# Mutating a nanobody against a VbhA antitoxin domain

## The starting design

The target is a bacterial antitoxin VbhA domain-containing protein, possibly just one domain of it, and the binder is a nanobody. All structures and outcomes here come from computer prediction, with nothing measured in an assay.

Target sequence: MQHDAIPSELPRAPFDLNDFARRAVLAGIHQAVDDPSEMKFRIMLARDCGHLTDTQAREMIVAHKLEAA

Starting design: QVQLQQSGGGLVQAGGSLRLSCAASGRTSGVFTYGWFRQAPGKEREFVGGIVLFLNVITYADSVRGRFTISRDDAKATVYLQMNSLKPEDTAVYYCATLTRDIDSSTGRLIEIWGQGTQVTVSS

Here is the predicted structure of the unmutated complex.
Amino acid sequence: MQHDAIPSELPRAPFDLNDFARRAVLAGIHQAVDDPSEMKFRIMLARDCGHLTDTQAREMIVAHKLEAA
Amino acid sequence: QVQLQQSGGGLVQAGGSLRLSCAASGRTSGVFTYGWFRQAPGKEREFVGGIVLFLNVITYADSVRGRFTISRDDAKATVYLQMNSLKPEDTAVYYCATLTRDIDSSTGRLIEIWGQGTQVTVSS
Repeated sequence: MQHDAIPSELPRAPFDLNDFARRAVLAGIHQAVDDPSEMKFRIMLARDCGHLTDTQAREMIVAHKLEAA
Repeated sequence: QVQLQQSGGGLVQAGGSLRLSCAASGRTSGVFTYGWFRQAPGKEREFVGGIVLFLNVITYADSVRGRFTISRDDAKATVYLQMNSLKPEDTAVYYCATLTRDIDSSTGRLIEIWGQGTQVTVSS
């Protein structure tokens, strides 16, 4: 299991669960670049959670050629 | 609609171990993230670690990395915090919290559900 990229941020302001989830979900998109259907799922998850706008999600799907996935 | 029930705390000597449990009930289908937090007397609540279920991504605070482990049992809708090599500085009330995919339209934040807290006391 890969540890995420945010452990150095924990001592600053109170860490909240929304910020943890946002960073983990967005980082997870590019961890799936070799699995188009999983990558598309993770982009849609980020959109559904409010971490990406509809436009950002569509642009990312097009940029990675995921329309058929 | 989601409730969290915590268990597993108590008193332990320094160097010892405890496992905390956080069991979800109710409408758990939207639950995707759990976090463990703690608050010691006179201090602000701090993040201990978290997991995103769909991604199986786990993160720990620097102060507990290597000593604490988060795991899950999907059949029981439960996440655990295994705490090893406990120190008196780990003494706190420990909380689990979760996110569903419900967005509060006034803030844009996902709705957080919190457990009731469990006391962990590490004696020297």

Residues are numbered sequentially along each chain, without an antibody numbering scheme.

The nanobody sits on a largely helical, hydrophobic surface. In CDR1, Phe32 meets target Ala21 and Cys49, while Thr33 meets target Leu17, Phe20 and Ala21. Framework residues Phe37 and Phe47 cover the target around Phe15, Leu17 and Phe20. In CDR2, Val52 rests on target Phe20, Phe54 on target Phe41 and Leu45, and Leu55 on target Val25 and Arg42.

CDR3 supplies the polar links: Arg109 forms a salt bridge with target Asp16, and both Glu112 and the Leu110 backbone hydrogen-bond to target Asn18.

Each round mutates the parent sequence, the best design so far, and is judged against it.

## Round 1: V52Y, T98D and R109K

Once V52Y, T98D and R109K are introduced, the predicted interaction weakens sharply. No reliable pose emerges, so the new contacts are unknown. Tyrosine may crowd the space Val52 occupied against target Phe20, aspartate puts charge near target Leu17, and lysine alters the partner of target Asp16. Their effects cannot be separated.

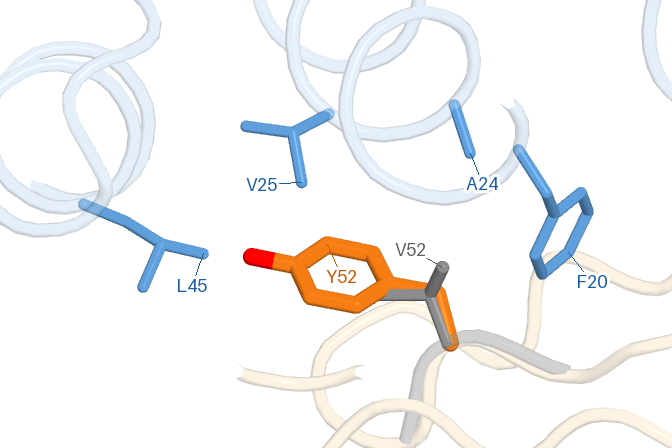
V52Y overlaid on the parent's pose near target Phe20, Ala24, Val25 and Leu45, with the old side chain gray, the new one orange and target residues blue. Dashes in these pictures mark polar contacts in a single prediction; a bond that most other predictions lack is treated as absent in the text.

## Round 2: N56G, R109D and E112P

The predicted binding call for N56G, R109D and E112P is a loss. Again the binder cannot be placed with confidence. Asn56 in CDR2 had no stable contact, but R109D could set like charges together at target Asp16, and proline cannot reproduce Glu112's side-chain hydrogen bond to target Asn18.

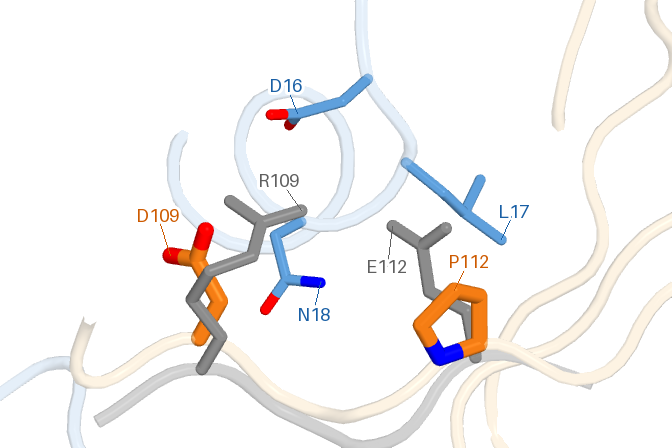
R109D and E112P overlaid on the parent's pose near target Asp16, Leu17 and Asn18.

## Round 3: R109G

Owing to R109G, the modelled complex weakens. Glycine gives up both the salt bridge to target Asp16 and the contact with target Asn18. The Leu110 backbone also loses its hydrogen bond to that asparagine, so the arginine may help hold this stretch of CDR3 in place, beyond supplying a charge.

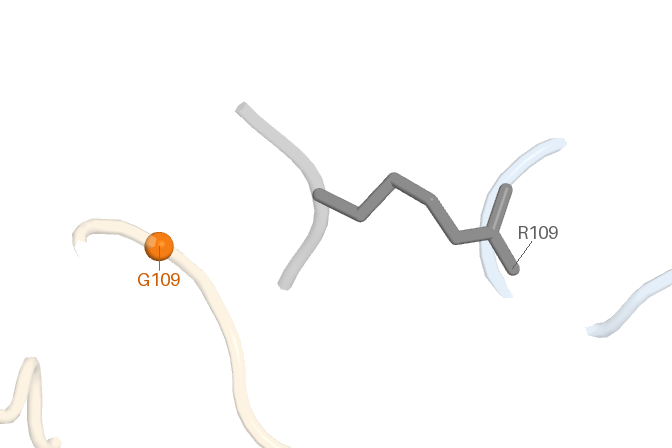
R109G, with the parent overlaid on the new pose and no target residue close enough to draw.

## Round 4: F54K

Carrying F54K, the binder is predicted to attach less firmly. Lys54 in CDR2 still reaches target Phe41 but no longer Leu45, and binder Arg101 leaves target Cys49. A positive charge probably suits this hydrophobic patch poorly, especially with target Arg42 nearby.

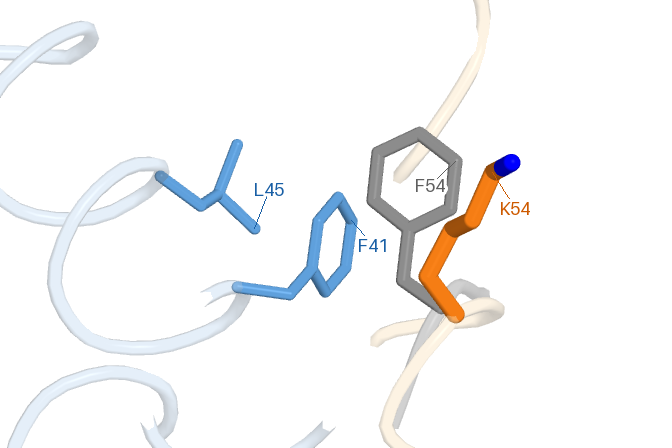
F54K beside target Phe41 and Leu45.

## Round 5: Y34L, F54W and R109L

With Y34L, F54W and R109L in place, the predicted interaction weakens. Position 34 in CDR1 still only grazes the target. Trp54 spreads over target Val25, Arg42, Leu45, Ala46, Cys49 and His51 in a shifted pose, while Leu109 keeps contact with target Asn18 but cannot form a salt bridge. Broader contact at one position does not ensure a better design.

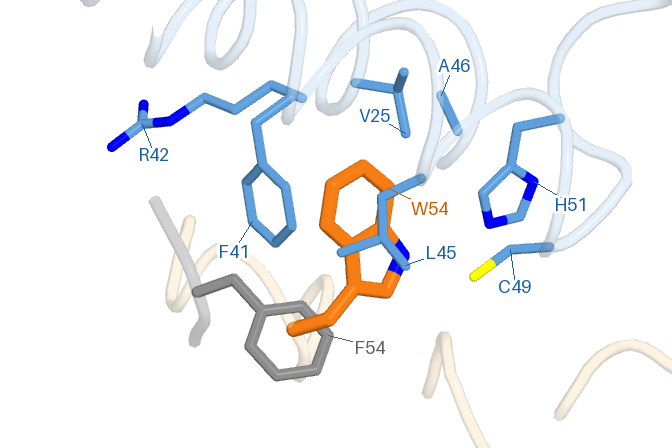
F54W among target Val25, Phe41, Arg42, Leu45, Ala46, Cys49 and His51.

## Round 6: I103V and L110I

For I103V and L110I, both in CDR3, the computed call is a loss of binding. Val103 remains peripheral. Ile110 keeps the backbone hydrogen bond to target Asn18, but its side chain leaves target Cys49 for Asn18 and Leu45. The pose moves and binder Phe32 also loses target Cys49, suggesting that even conservative mutations can reseat the loop.

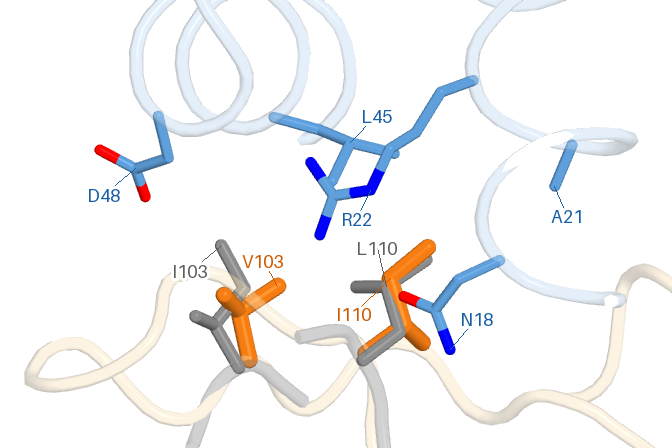
L110I and I103V near target Asn18, Leu45 and Asp48, with the parent overlaid on the new pose.

## Round 7: F32A and L99I

Under F32A and L99I, the modelled complex holds about as well as before. Ala32 gives up target Ala21 and Cys49, while Ile99 in CDR3 keeps leucine's contacts with target Leu17 and Asn18. Binder Phe54 shifts toward target Ala46, Cys49 and His51, perhaps compensating for the missing ring.

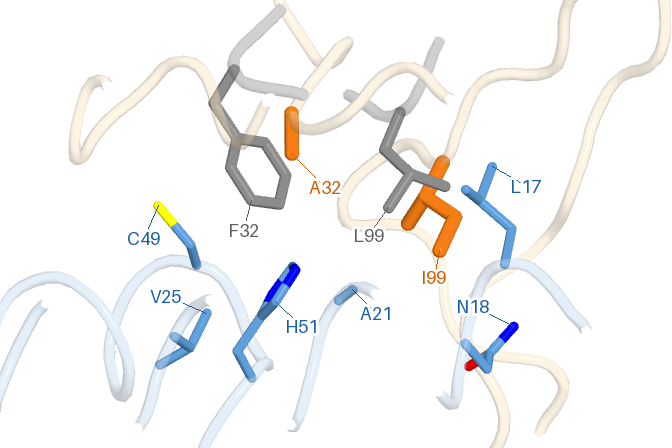
L99I and F32A near target Leu17, Asn18, Ala21, Cys49 and His51.

## Round 8: T98N

Carrying T98N, the binder is expected to attach less firmly. Both residues at this CDR3 position merely brush target Leu17, so direct contacts explain little. The pose shifts, and Phe54 and Leu110 lose target Phe41 and Cys49, respectively. The branched threonine may support the loop's base.

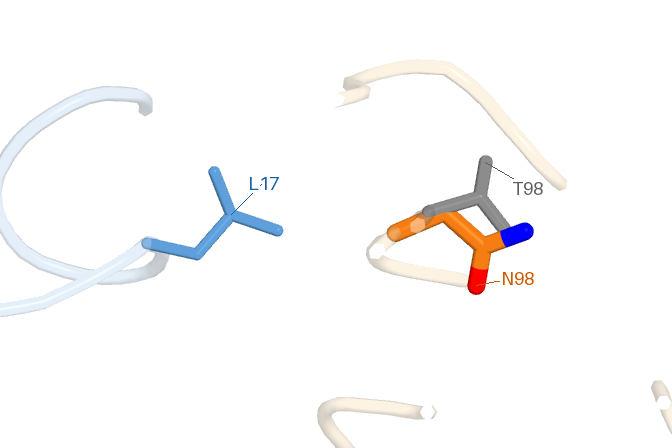
T98N beside target Leu17.

## Round 9: F32H and V57A

Once F32H and V57A are introduced, the predicted interaction strengthens, and this becomes the parent sequence. His32 keeps a ring against target Cys49 and adds hydrogen bonds, impossible for phenylalanine, to that residue's backbone and to target His51. Ala57 in CDR2, like the valine before it, makes only glancing contact. Histidine is the likelier contributor, though the pose also shifts and neither mutation is tested alone.

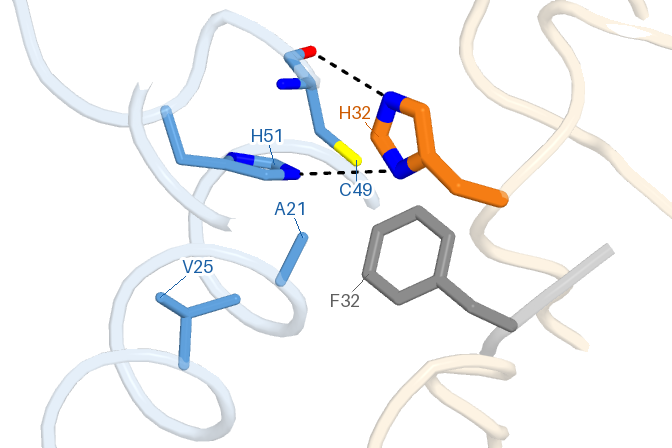
F32H near target Ala21, Val25, Cys49 and His51.

## Round 10: L99R and R101S

The predicted binding call for L99R and R101S is a loss. Arg99 stays against target Leu17 and hydrogen-bonds to target Asn18 and His51, while Ser101 loses the arginine's faint contact with target Asp48 and Cys49. The Leu110 backbone bond to target Asn18 disappears, so the new polar contacts may come at the expense of existing ones.

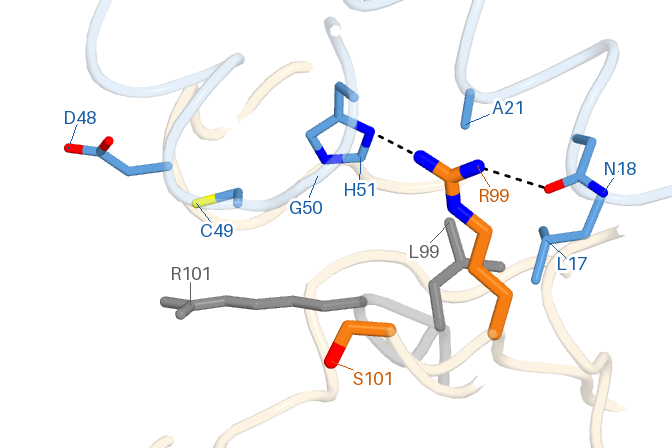
L99R and R101S near target Leu17, Asn18, Asp48, Cys49 and His51.

## Round 11: A57S

After A57S, the modelled complex stays about as stable as before. A light touch on target Phe20 becomes a light touch on target Ala24, and the hydroxyl gains no hydrogen bond to the target. The parent keeps Ala57.

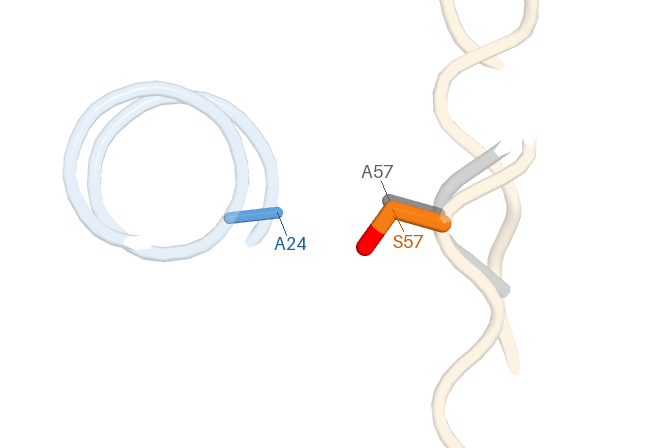
A57S beside target Ala24.

## Round 12: G35V, A97T and L99M

Carrying G35V, A97T and L99M, the binder is predicted to attach less firmly. Val35 in CDR1 now presses against target Phe15, Leu17 and Phe20, Met99 extends to target Ala21, and Thr97 in CDR3 remains marginal. However, the pose moves, and both Thr33 and Phe37 lose target Leu17. The added bulk may displace neighbors that already fitted.

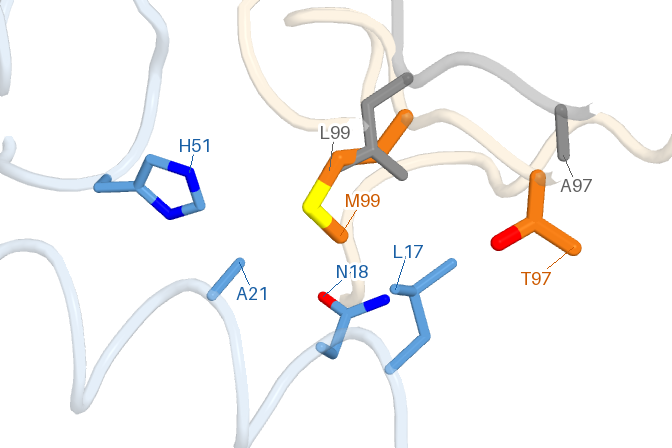
L99M and A97T near target Leu17, Asn18, Ala21 and His51.

## Round 13: I51F and A57G

With I51F and A57G in CDR2, the predicted interaction persists essentially unaltered. Phe51 only skims target Phe20, as isoleucine did, and Gly57 has no lasting contact. Elsewhere, Val52 loses target Phe20 while Glu112 gains a hydrogen bond to the target's Leu17 backbone. Neither mutation is kept.

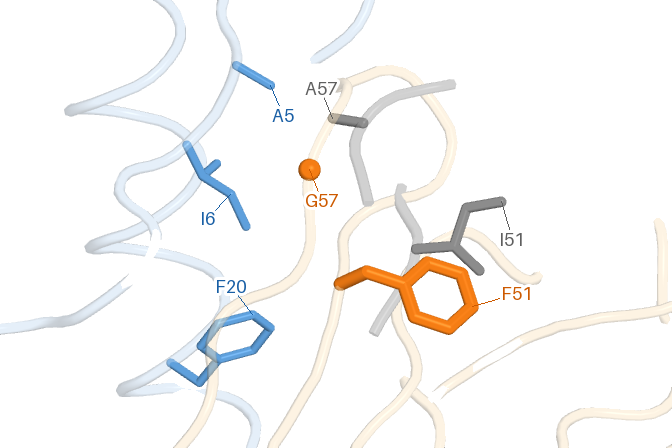
I51F and A57G near target Ala5, Ile6 and Phe20.

## Round 14: T100I

The computed binding call for T100I is no appreciable change, so the parent stands. Neither side chain at this CDR3 position engages the target. Arg101 gains a hydrogen bond to the target's Arg47 backbone, while Arg109 and Glu112 lose their links to target Asp16 and Asn18. The salt bridge therefore seems dispensable here.

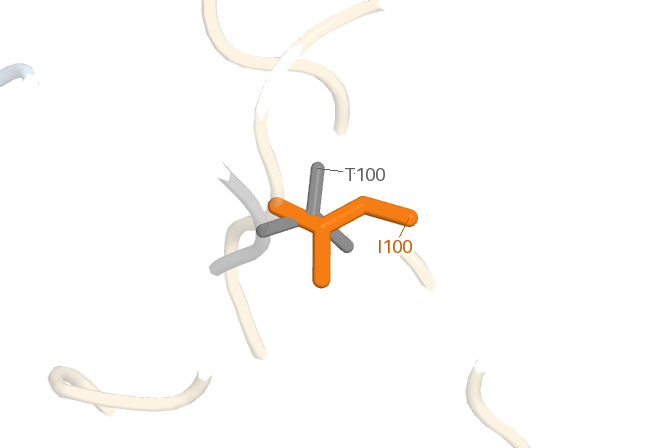
T100I, with no target residue close enough to draw.

## Round 15: H32F, R101Y and L110F

Owing to H32F, R101Y and L110F, the modelled complex weakens greatly. Phe32 returns to target Ala21, forfeiting histidine's hydrogen bonds to target Cys49 and His51. Tyr101 and Phe110 both reach target Leu45, and the shifted pose separates framework Phe47 from target Phe20. Lost polar pairing and crowding by new rings could both contribute.

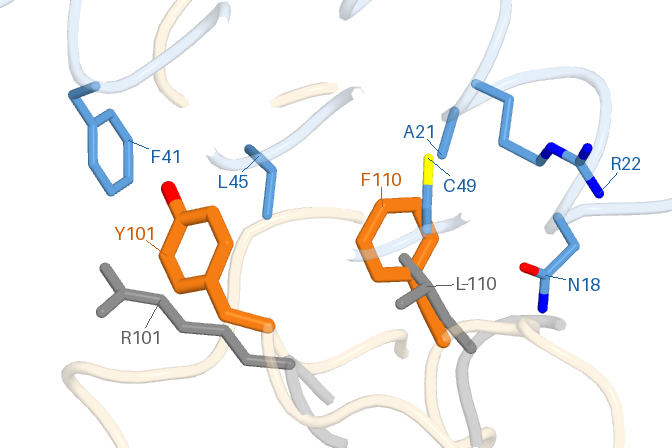
L110F and R101Y near target Asn18, Phe41, Leu45 and Cys49, with the parent overlaid on the new pose.

## Round 16: V31I

Carrying V31I, the binder is expected to attach with roughly equal firmness. Neither residue at this CDR1 position makes a lasting target contact, so the extra carbon apparently has nothing to meet. Val31 stays.

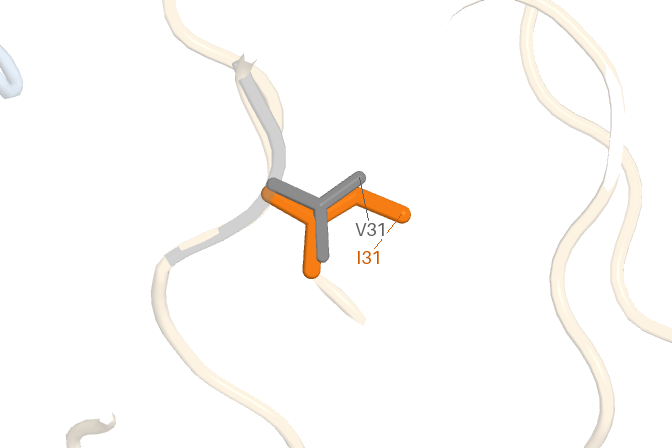
V31I, with no target residue close enough to draw.

## Round 17: T33A, T100I and T107P

Once T33A, T100I and T107P are introduced, the predicted interaction strengthens, giving a new parent sequence. Ala33 drops threonine's contacts with target Leu17 and Phe20, and neither Ile100 nor Pro107 engages the target. Val52 gains target Ala21 and Leu110 regains target Cys49, while the Arg109 salt bridge goes.

A smaller residue at 33 may let the target helix settle closer, and proline may stiffen CDR3. T100I alone was neutral, but the contributions within this combination remain unresolved.

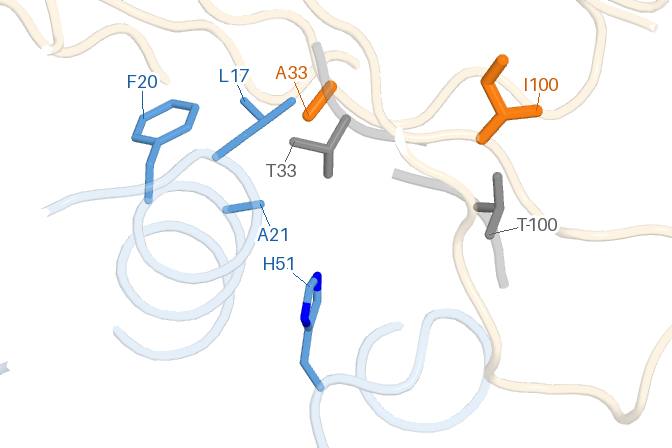
T33A and T100I near target Leu17, Phe20, Ala21 and His51.

## Round 18: F54A

The predicted binding call for F54A is a gain, and the mutation is kept. Phe54 lay against target Val25 and Leu45, whereas alanine only brushes target Phe41 and Leu45. His32 now reaches target Leu45, and Arg101 settles against target Cys49. Removing the ring probably makes room for these contacts without adding lysine's charge, although lysine was tried in a different parent.

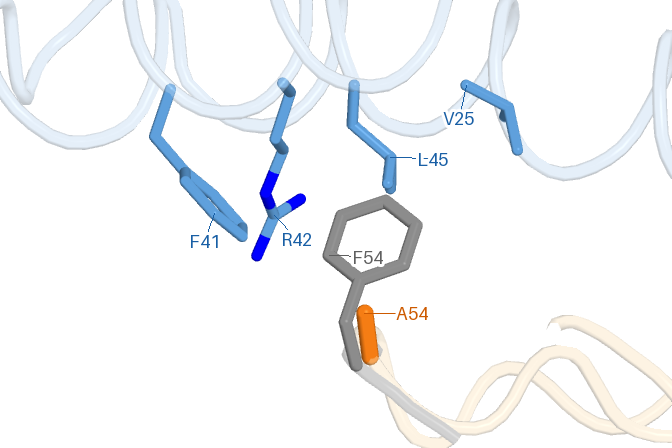
F54A near target Val25, Phe41, Arg42 and Leu45.

## The resulting design

The best design carries F32H, T33A, F54A, V57A, T100I and T107P. Its interface is modelled with confidence, and its predicted binding is far better than that of the starting design.

Final sequence: QVQLQQSGGGLVQAGGSLRLSCAASGRTSGVHAYGWFRQAPGKEREFVGGIVLALNAITYADSVRGRFTISRDDAKATVYLQMNSLKPEDTAVYYCATLIRDIDSSPGRLIEIWGQGTQVTVSS

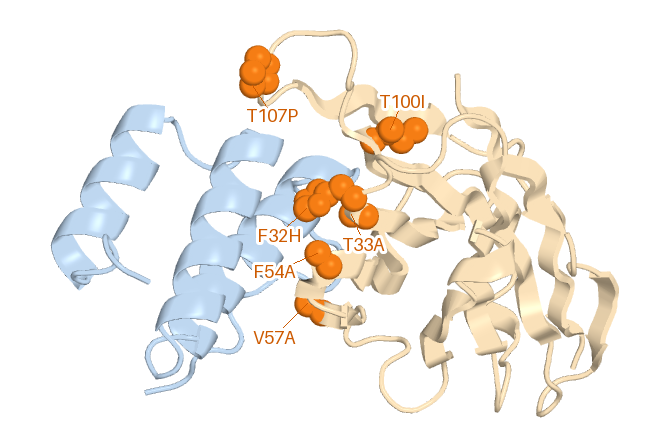
The whole final complex, with the target pale blue, the binder pale orange and side chains that differ from the start as orange spheres.

## What this target wants from a binder

The predictions favor hydrophobic coverage of target Phe15, Leu17, Phe20, Ala21 and Val25. The binder provides it through framework Phe37 and Phe47 and aliphatic Val52 and Leu99, with Thr59 also meeting target Phe20. Nearby, Leu55 lies against target Arg42.

Around target Cys49 and His51, they favor a ring that can hydrogen-bond. His32 contacts target Leu45 and Cys49 and bonds to target His51. Arg101 and Leu110 close around the same cysteine, and binder Gly108 makes a backbone-to-backbone hydrogen bond with target Asp48.

Small side chains are favored at binder position 54 and, on less direct evidence, at 33 and 57. Thr98 and Arg109 are worth keeping: every design replacing either has weaker predicted binding, even though the final interface lacks the arginine's salt bridge.

The predictions argue against lysine at 54 and, from combined mutations only, against extra bulk at 35, 52 and 110 or arginine at 99. They favor side chains that leave their neighbors room to fit over those that simply touch more of the target.